# Editing a minibinder against a doubled CXXCH motif domain-containing protein

The target was a bacterial doubled CXXCH motif domain-containing protein.

Target sequence: MSKLLIIFMLALTISAAPSPAQELEMMERVPTGLNPHDQIDDEGYILWNKCLICHPEVPSIKEAKSIADVKLRFEDDIKQGCFRCHPERMHPGGEWIGSTMFGKAGAPNHWIKPPEAIAKTIEKSLKAFDTIMPFEPKTGKIFCATCHNPHERGLLIGKAEKGADYEWRLRSGGGPICLYCHGK

Starting binder sequence: MKIIRIKPDLEELLRRIRKLVKDEGYKITFVFEMNSFKTGKVDLILIGFRKKNGDNAVIEVSN

Folding the sequences together gives this model.
């Protein structure tokens, strides 16, 4: 056999390998920008890989009893995890840190640990409405997930599920969330 | 679930994706980029993968 025939046959086998450009083209057909809060698919299966958007490790849903039992990204300042996707903005009814609804100099600071009298009102409200309000584990401070449920309905069964399908995912079941702290 | 954590390196990232997709039967289900609040630059990338049997995987790219 001539050397030209051998070289020709080798060139045919080498030319079959996919290129990096072909691999990138296949990847470009994958949807991006999926909602991180859609954690259960249309067939009811948990999308475990989405947990890692907010948690550095997948929490045990069976064994975790409170927010103190799970790790969150940015544990030194948990609100920064939310702010990466949700830029700070004015809240109707005031009063997250940096809200302009009541003016910057006089804006209520809700980025605090509730005072004891308010904590007692919260305890009464959570019992009356059979729900939860998690606080930052290390500081006891209010943060975004105290009022907003970031998990989809069906992920955390029981008291922790409230708010998952409500407007703005607020944990209140029939009253303004503000009253859980401020009373009737 | 399989979690692969790598530093930013395009060649290594493509190698890992190719191994999961071609050799292990995964499909990419999402690509999620997060920007640092303070710098505005991307500092975390998550690529989600799933097999037909429901197994999940993730590649996490961060400094």
């Amino acid at each position: 056999m001539s050397k030209l025939l051998i070289i020709f046959m080798l060139a045919l086998t080498i030319s079959a390998a996919p290129s990096p450009a072909q691999e990138l083209e296949m990847m470009e057909r994958v949807p991006t920008g999926l909602n991180p809060h859609d954690q259960i698919d249309d067939e009811g299966y948990i999308l475990w890989n989405k947990c890692l958007i907010c948690h550095p490790e997948v929490p045990s849903i069976k064994e975790a009893k409170s927010i103190a039992d799970v790790k969150l990204r940015f544990e030194d300042d948990i609100k920064q995890g939310c702010f990466r996707c949700h830029p700070e903005r004015m809240h109707p009814g005031g009063e997250w840190i940096g809200s302009t609804m009541f003016g910057k100099a006089g804006a209520p600071n809700h980025w605090i640990k509730p005072p004891e009298a308010i904590a007692k009102t919260i305890e009464k409200s959570l019992k009356a409405f059979d729900t939860i309000m998690p606080f930052e584990p290390k500081t006891g401070k209010i943060f975004c997930a105290t009022c907003h449920n970031p998990h989809e309905r069906g992920l955390l069964i029981g008291k922790a599920e409230k708010g998952a399908d409500y407007e703005w995912r607020l944990r209140s079941g029939g009253g303004p969330i503000c009253l859980y702290c401020h009373g009737k | 679930m399989k979690i692969i954590r790598i530093k930013p390196d395009l060649e290594e990232l493509l190698r890992r994706i190719r191994k999961l997709v071609k050799d292990e039967g995964y499909k990419i289900t999402f690509v999620f980029e997060m920007n640092s609040f303070k710098t505005g630059k991307v500092d975390l990338i998550l690529i989600g993968f799933r097999k037909k049997n429901g197994d999940n995987a993730v590649i996490e790219v961060s400094n």

All structures and outcomes described here were predicted by computation, and none was measured.

## I to D at position 17 and N to Q at position 56

The first step combined I to D at position 17 with N to Q at position 56, and predicted binding was far stronger than for the starting design. The binder repositioned, and in its helix the contact of I17 with target M27 gave way to a salt bridge from D17 to target R29.

On the fourth strand, N56 had hydrogen-bonded to the backbone of target W48 and N49 and to the N49 side chain. The longer Q56 gave up the side-chain bond but kept the others, reached the backbone of target I46, and lay along L47, W48 and N49. Either edit could have supplied the gain. Both were carried forward in the template, the running best on which further edits were made.

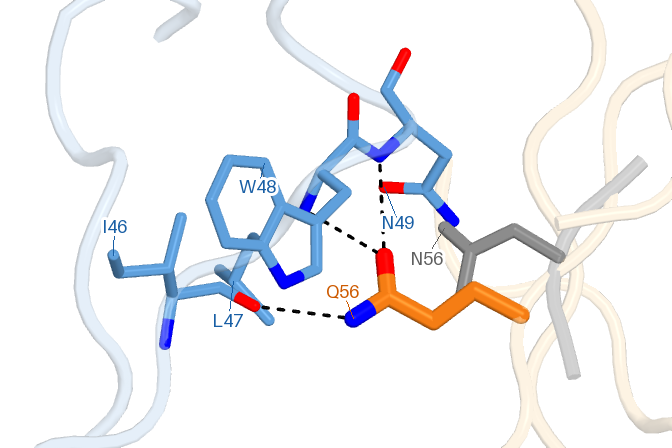
N to Q at position 56, with the old side chain in gray, the new one in orange, and target I46, L47, W48 and N49 in blue. Each close-up shows one of several predicted models, with close polar atoms joined by dashes; the discussion ignores those that don't recur across predictions.

## R to H at position 5 and E to P at position 33

With R to H at position 5 and E to P at position 33, the design ranked worse than the template. R5, on the first strand, had hydrogen-bonded to the backbone of target P56, despite lying near the like-charged target R73. In the altered pose, H5 had no lasting partner. Position 33 had none before or after, but proline may have disturbed the second strand, so the loss could not be assigned to either edit.

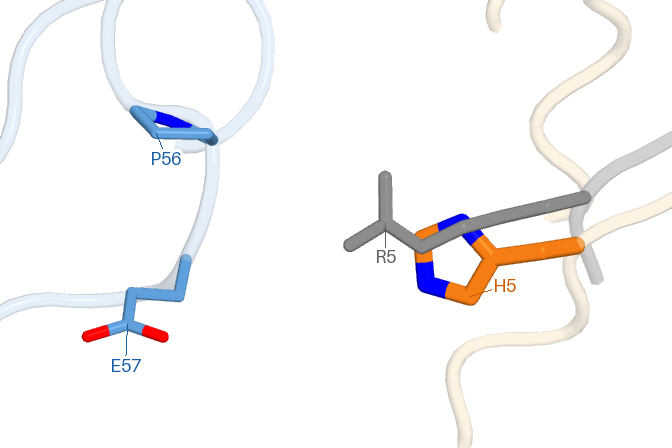
R to H at position 5, shown with target P56 and E57.

## F to P at position 30

Predicted affinity was lower after F to P at position 30. From the second strand, the phenylalanine had nestled against target L34, N49, K50 and I53. Proline retained L34 and made a backbone hydrogen bond to N49. The binder moved, bringing its F32 against target N49 and K50, while its M1 left target N49 and L52 and its N35 lost a bond to target R84. The small ring probably could not fill the space left by the aromatic one.

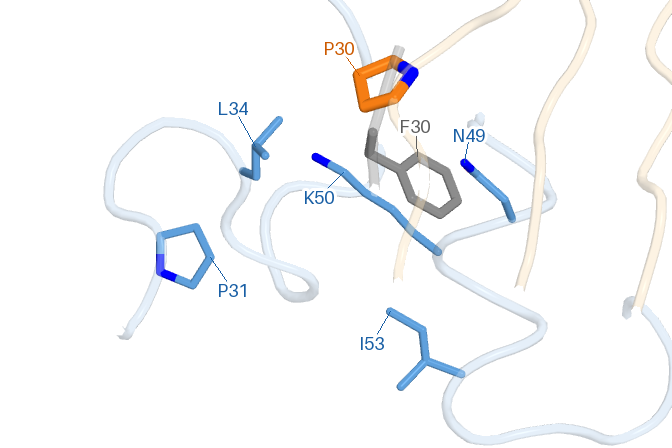
F to P at position 30, among target P31, L34, N49, K50 and I53.

## D to E at position 9

The edit D to E at position 9 ranked far worse. It lengthened a loop side chain by one methylene and preserved its charge. The binder sat differently, but neither residue engaged the target consistently, and the contacts did not explain the loss.

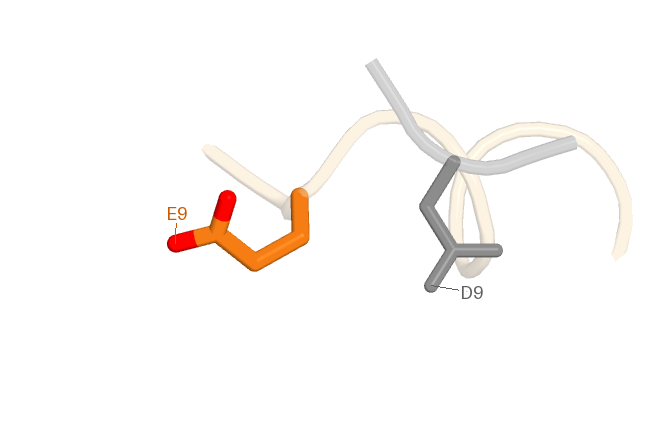
D to E at position 9, with the old binder laid onto the new pose and no target residue near enough to draw.

## R to L at position 5 and D to G at position 43

Pairing R to L at position 5 with D to G at position 43 greatly reduced predicted binding. In the template, R5 bonded to the backbone of target P56, and D43, on the third strand, formed a salt bridge with target R84. Neither replacement had a side chain capable of those interactions. The variant could not be placed reliably on the target, which left its contacts unknown, and the two effects were not separated.

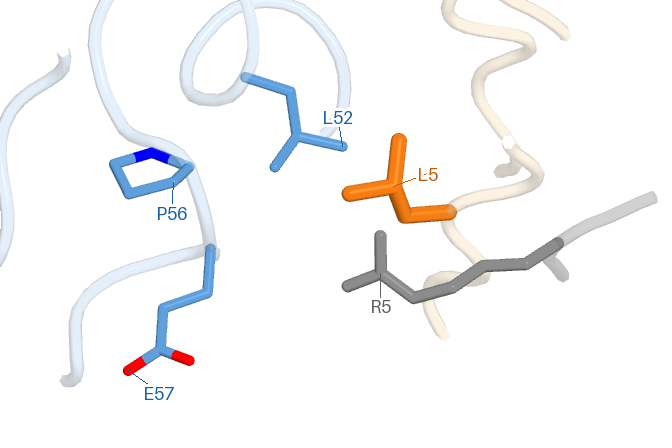
R to L at position 5, shown with target L52, P56 and E57.

## L to D at position 46 and A to H at position 57

The design with L to D at position 46 and A to H at position 57 was expected to be a far weaker binder. L46, on the third strand, had rested against the hydrophobic target residues L52 and I53, whereas A57, on the fourth, had only grazed target N49. Burying a carboxylate there would plausibly be costly, although the bulkier histidine may also have contributed. No trustworthy arrangement of the complex emerged to support either reading.

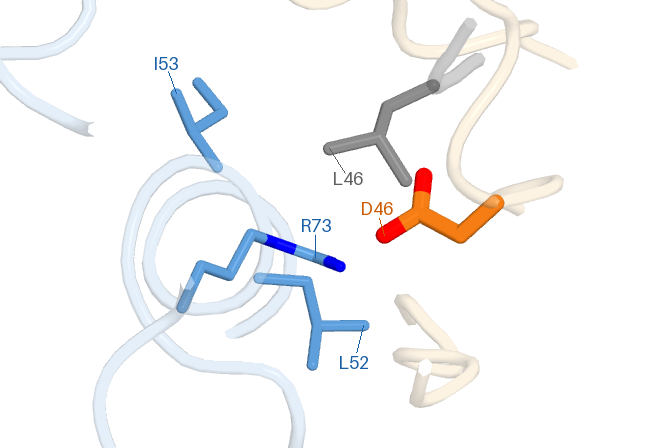
L to D at position 46, with the variant laid onto the earlier design's pose beside target L52, I53 and R73.

## F to I at position 30

F to I at position 30 gave a much lower predicted affinity. Of the ring's target partners, L34, N49, K50 and I53, isoleucine reached only K50. Binder Q56 also lost its packing against target N49, although binder R50 gained contact with target Y45. Hydrophobicity alone seemed insufficient here without the reach and flat shape of phenylalanine.

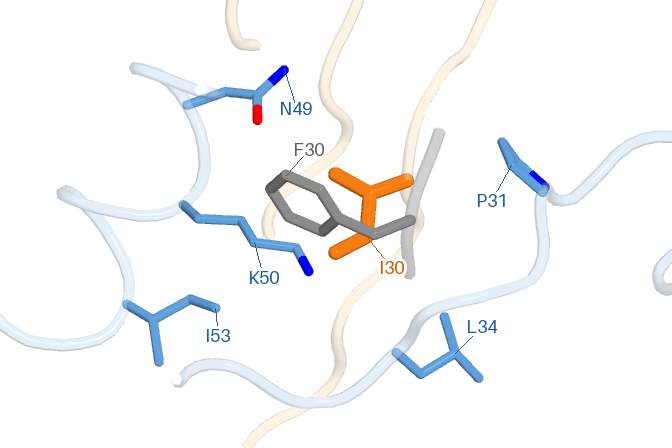
F to I at position 30, shown with target P31, L34, N49, K50 and I53.

## Q to Y at position 56

Predicted binding was weaker with Q to Y at position 56. Tyrosine still lay against target L47, W48 and N49 and bonded to the backbone of I46, but the pose changed and the bonds to the W48 and N49 backbone disappeared. This stretch of target backbone probably suited an amide, which can donate and accept hydrogen bonds through separate atoms, better than a phenol.

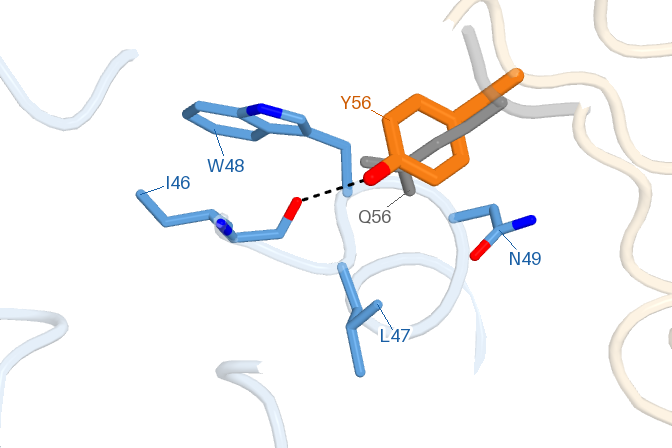
Q to Y at position 56, beside target I46, L47, W48 and N49.

## N to S at position 35

N to S at position 35 left predicted binding essentially unchanged, and the template was retained. N35, on the second strand, had made a backbone hydrogen bond to target R84, which serine merely brushed. As the binder resettled, its F30 lost target I53, while its L10 met target L5 and its D17 and I28 met target L4. These gains and losses may have balanced.

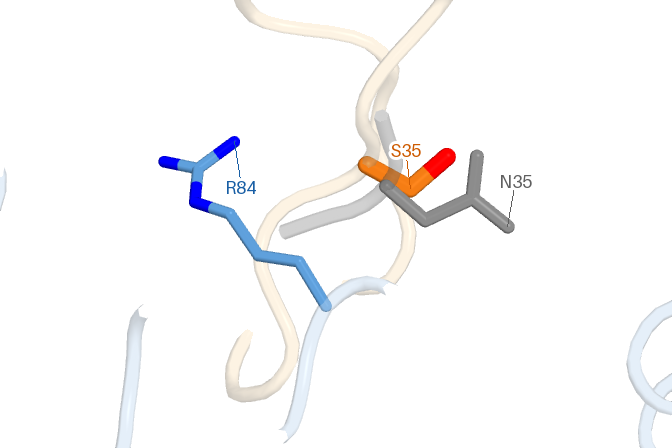
N to S at position 35, shown with target R84.

## I to D at position 3

The variant carrying I to D at position 3 ranked worse. On the first strand, isoleucine had made hydrophobic contact with target L52, and the charged aspartate, presumably a poor partner for leucine, kept little of it. The binder also moved, losing the backbone bond from its N35 to target R84.

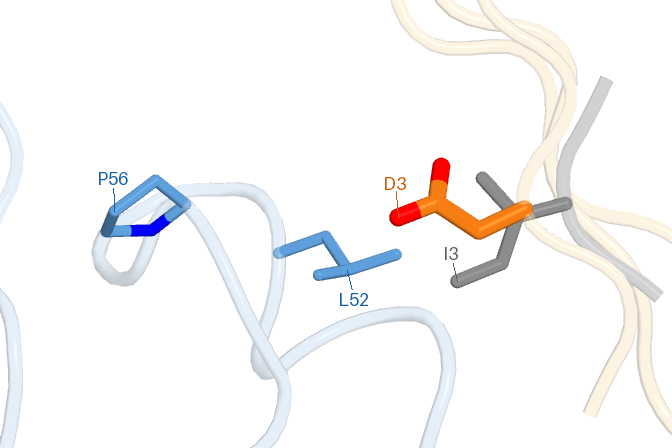
I to D at position 3, shown with target L52 and P56.

## N to K at position 35

N to K at position 35 improved predicted binding, and this design became the template. Lysine kept the backbone hydrogen bond to target R84 and added no local contact to explain the gain. Farther away, binder L13 met target F8 and binder I45 met target A11, so the benefit may have been indirect.

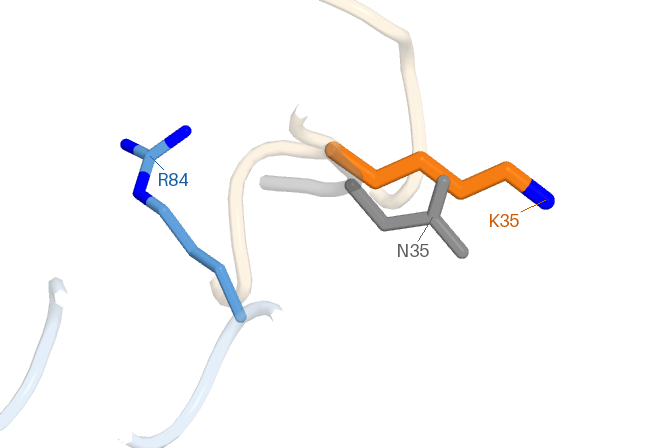
N to K at position 35, shown with target R84.

## L to A at position 13 and F to H at position 30

Together, L to A at position 13 and F to H at position 30 lowered predicted affinity. In the helix, alanine lost the contacts of L13 with target L4 and F8. Histidine stayed against target N49 and K50 but not the hydrophobic L34 and I53. In the adjusted pose, binder T29 gained a hydrogen bond to target N49, while binder V31 and I45 parted from target I7 and A11, respectively. Both edits removed nonpolar contact, and either could have been responsible.

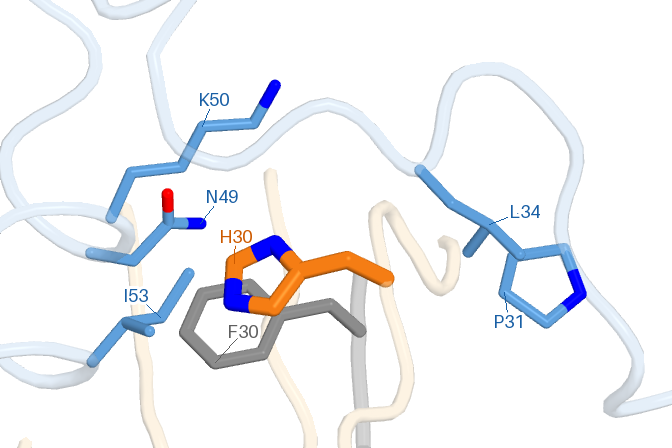
F to H at position 30, among target P31, L34, N49, K50 and I53.

## F to N at position 30

After F to N at position 30, predicted binding was far weaker. Asparagine replaced all the ring's packing with a hydrogen bond to target N49. Binder Q56 also gained a bond to that residue, but binder F49 lost its backbone bond to it, and binder F32 left target C85. As with the other replacements at this position, the likely cost was the loss of a side chain spanning target L34 and I53.

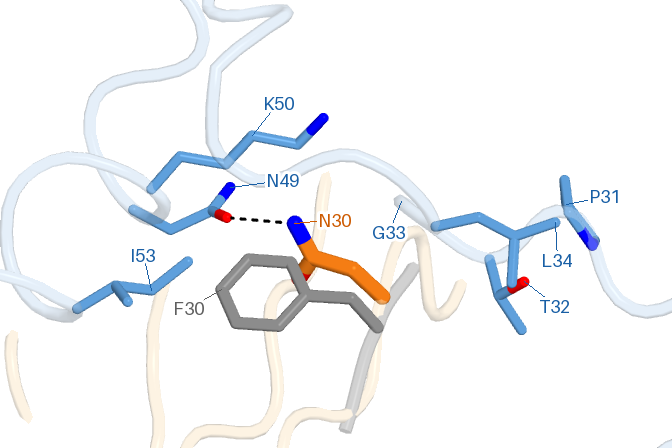
F to N at position 30, shown with target P31, T32, G33, L34, N49, K50 and I53.

## L to I at position 10

With L to I at position 10, the design ranked about the same, and the edit was not kept. This helix position retained target F8 but lost L5, and binder V31 and I45 lost target I7 and A11. Those contacts near the target's N terminus apparently mattered little.

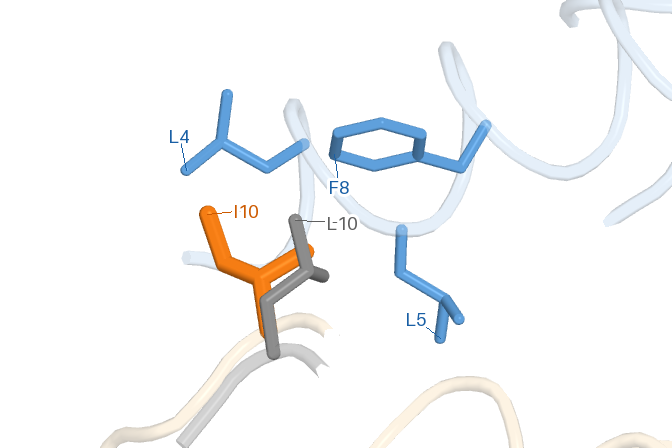
L to I at position 10, beside target L4, L5 and F8.

## F to L at position 37

Predicted affinity was higher after F to L at position 37, which was carried into the template. By this step, the phenylalanine in this binder loop had only marginal contact with target Q80. Leucine settled against Q80, F83 and R84 on a target helix and made a backbone hydrogen bond to Q80. The smaller side chain probably let the loop approach more closely while still offering a nonpolar surface.

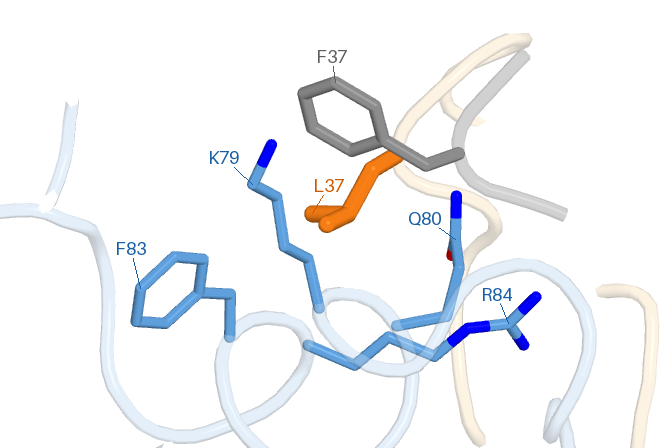
F to L at position 37, shown with target K79, Q80, F83 and R84.

## L to W at position 13 and D to E at position 17

The combination of L to W at position 13 and D to E at position 17 made no appreciable difference to predicted binding and was not adopted. L13 had touched target F8 and D17 had paired with target R29, whereas neither new residue held a persistent contact. The binder shifted, and its L10, V31 and F32 lost target F8, V30 and L34, respectively. The contacts did not explain why the rank held, although the result suggested that the salt bridge was dispensable.

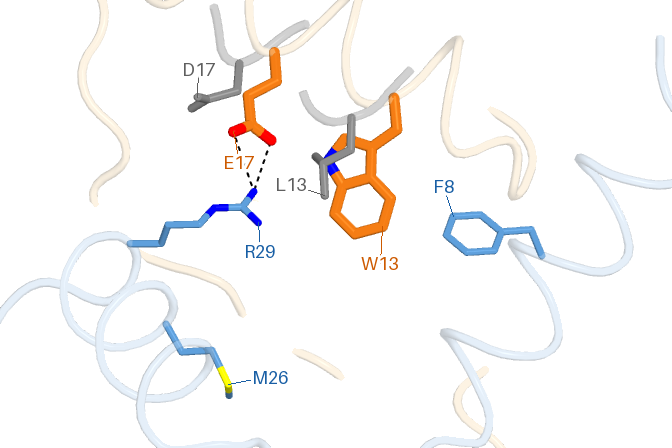
L to W at position 13 and D to E at position 17, shown with target F8, M26 and R29.

## L to W at position 10

L to W at position 10 ranked roughly level with the template, which stayed in place. Tryptophan kept the leucine's contacts with target F8 and P18 and added L5 and M9, while binder F32 lost target C85. Extra hydrophobic contact from the helix thus brought no evident net benefit.

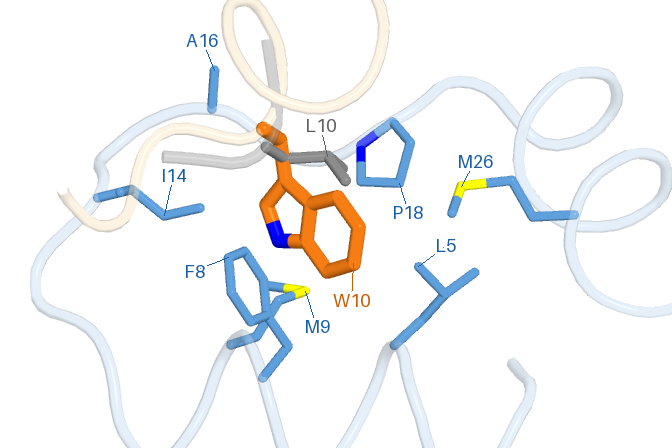
L to W at position 10, among target L5, F8, M9, I14, A16, P18 and M26.

## The final design and what the predictions favored

The best design carried I to D at position 17, N to K at position 35, F to L at position 37 and N to Q at position 56. It ranked far better than the start, and its interface was predicted with confidence.

Final binder sequence: MKIIRIKPDLEELLRRDRKLVKDEGYKITFVFEMKSLKTGKVDLILIGFRKKNGDQAVIEVSN

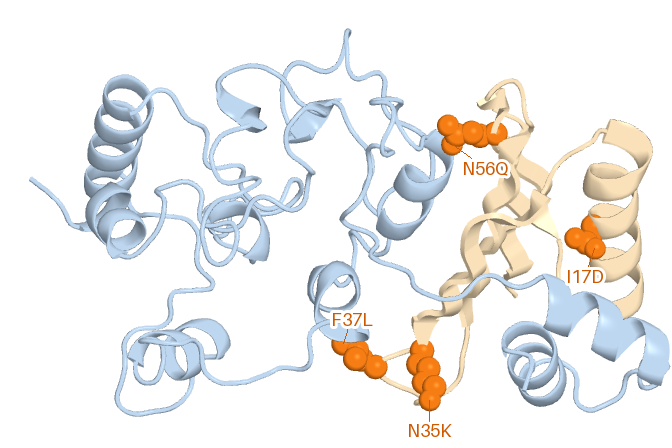
The final complex, with the target in pale blue, the binder in pale orange, and side chains that differ from the start as orange spheres.

The predictions favored a hydrophobic strand face, in which binder I3, F30, F32, M34 and L46 covered the surface around target L34, L52 and I53. Phenylalanine at position 30 was the clearest preference, since every variant without it ranked lower. Beside this face, the models preferred glutamine at position 56, bonding to the backbone of target I46, W48 and N49, and leucine at position 37, against target Q80, F83 and R84. Lysine was favored at position 35, although it had no clear contact in the final complex.

Salt bridges joined binder R5, D17, D43, R50 and E60 to target E57, R29, R84, D41 and R73, respectively, but none was tested alone. Helix positions 10, 13 and 17 accepted some substitutions without gain. The predictions argued against aspartate at position 3, tyrosine at position 56 and, for unclear reasons, glutamate at position 9. Less certainly, because the edits came in pairs, they also argued against placing a charge at position 46 or removing binder R5 or D43.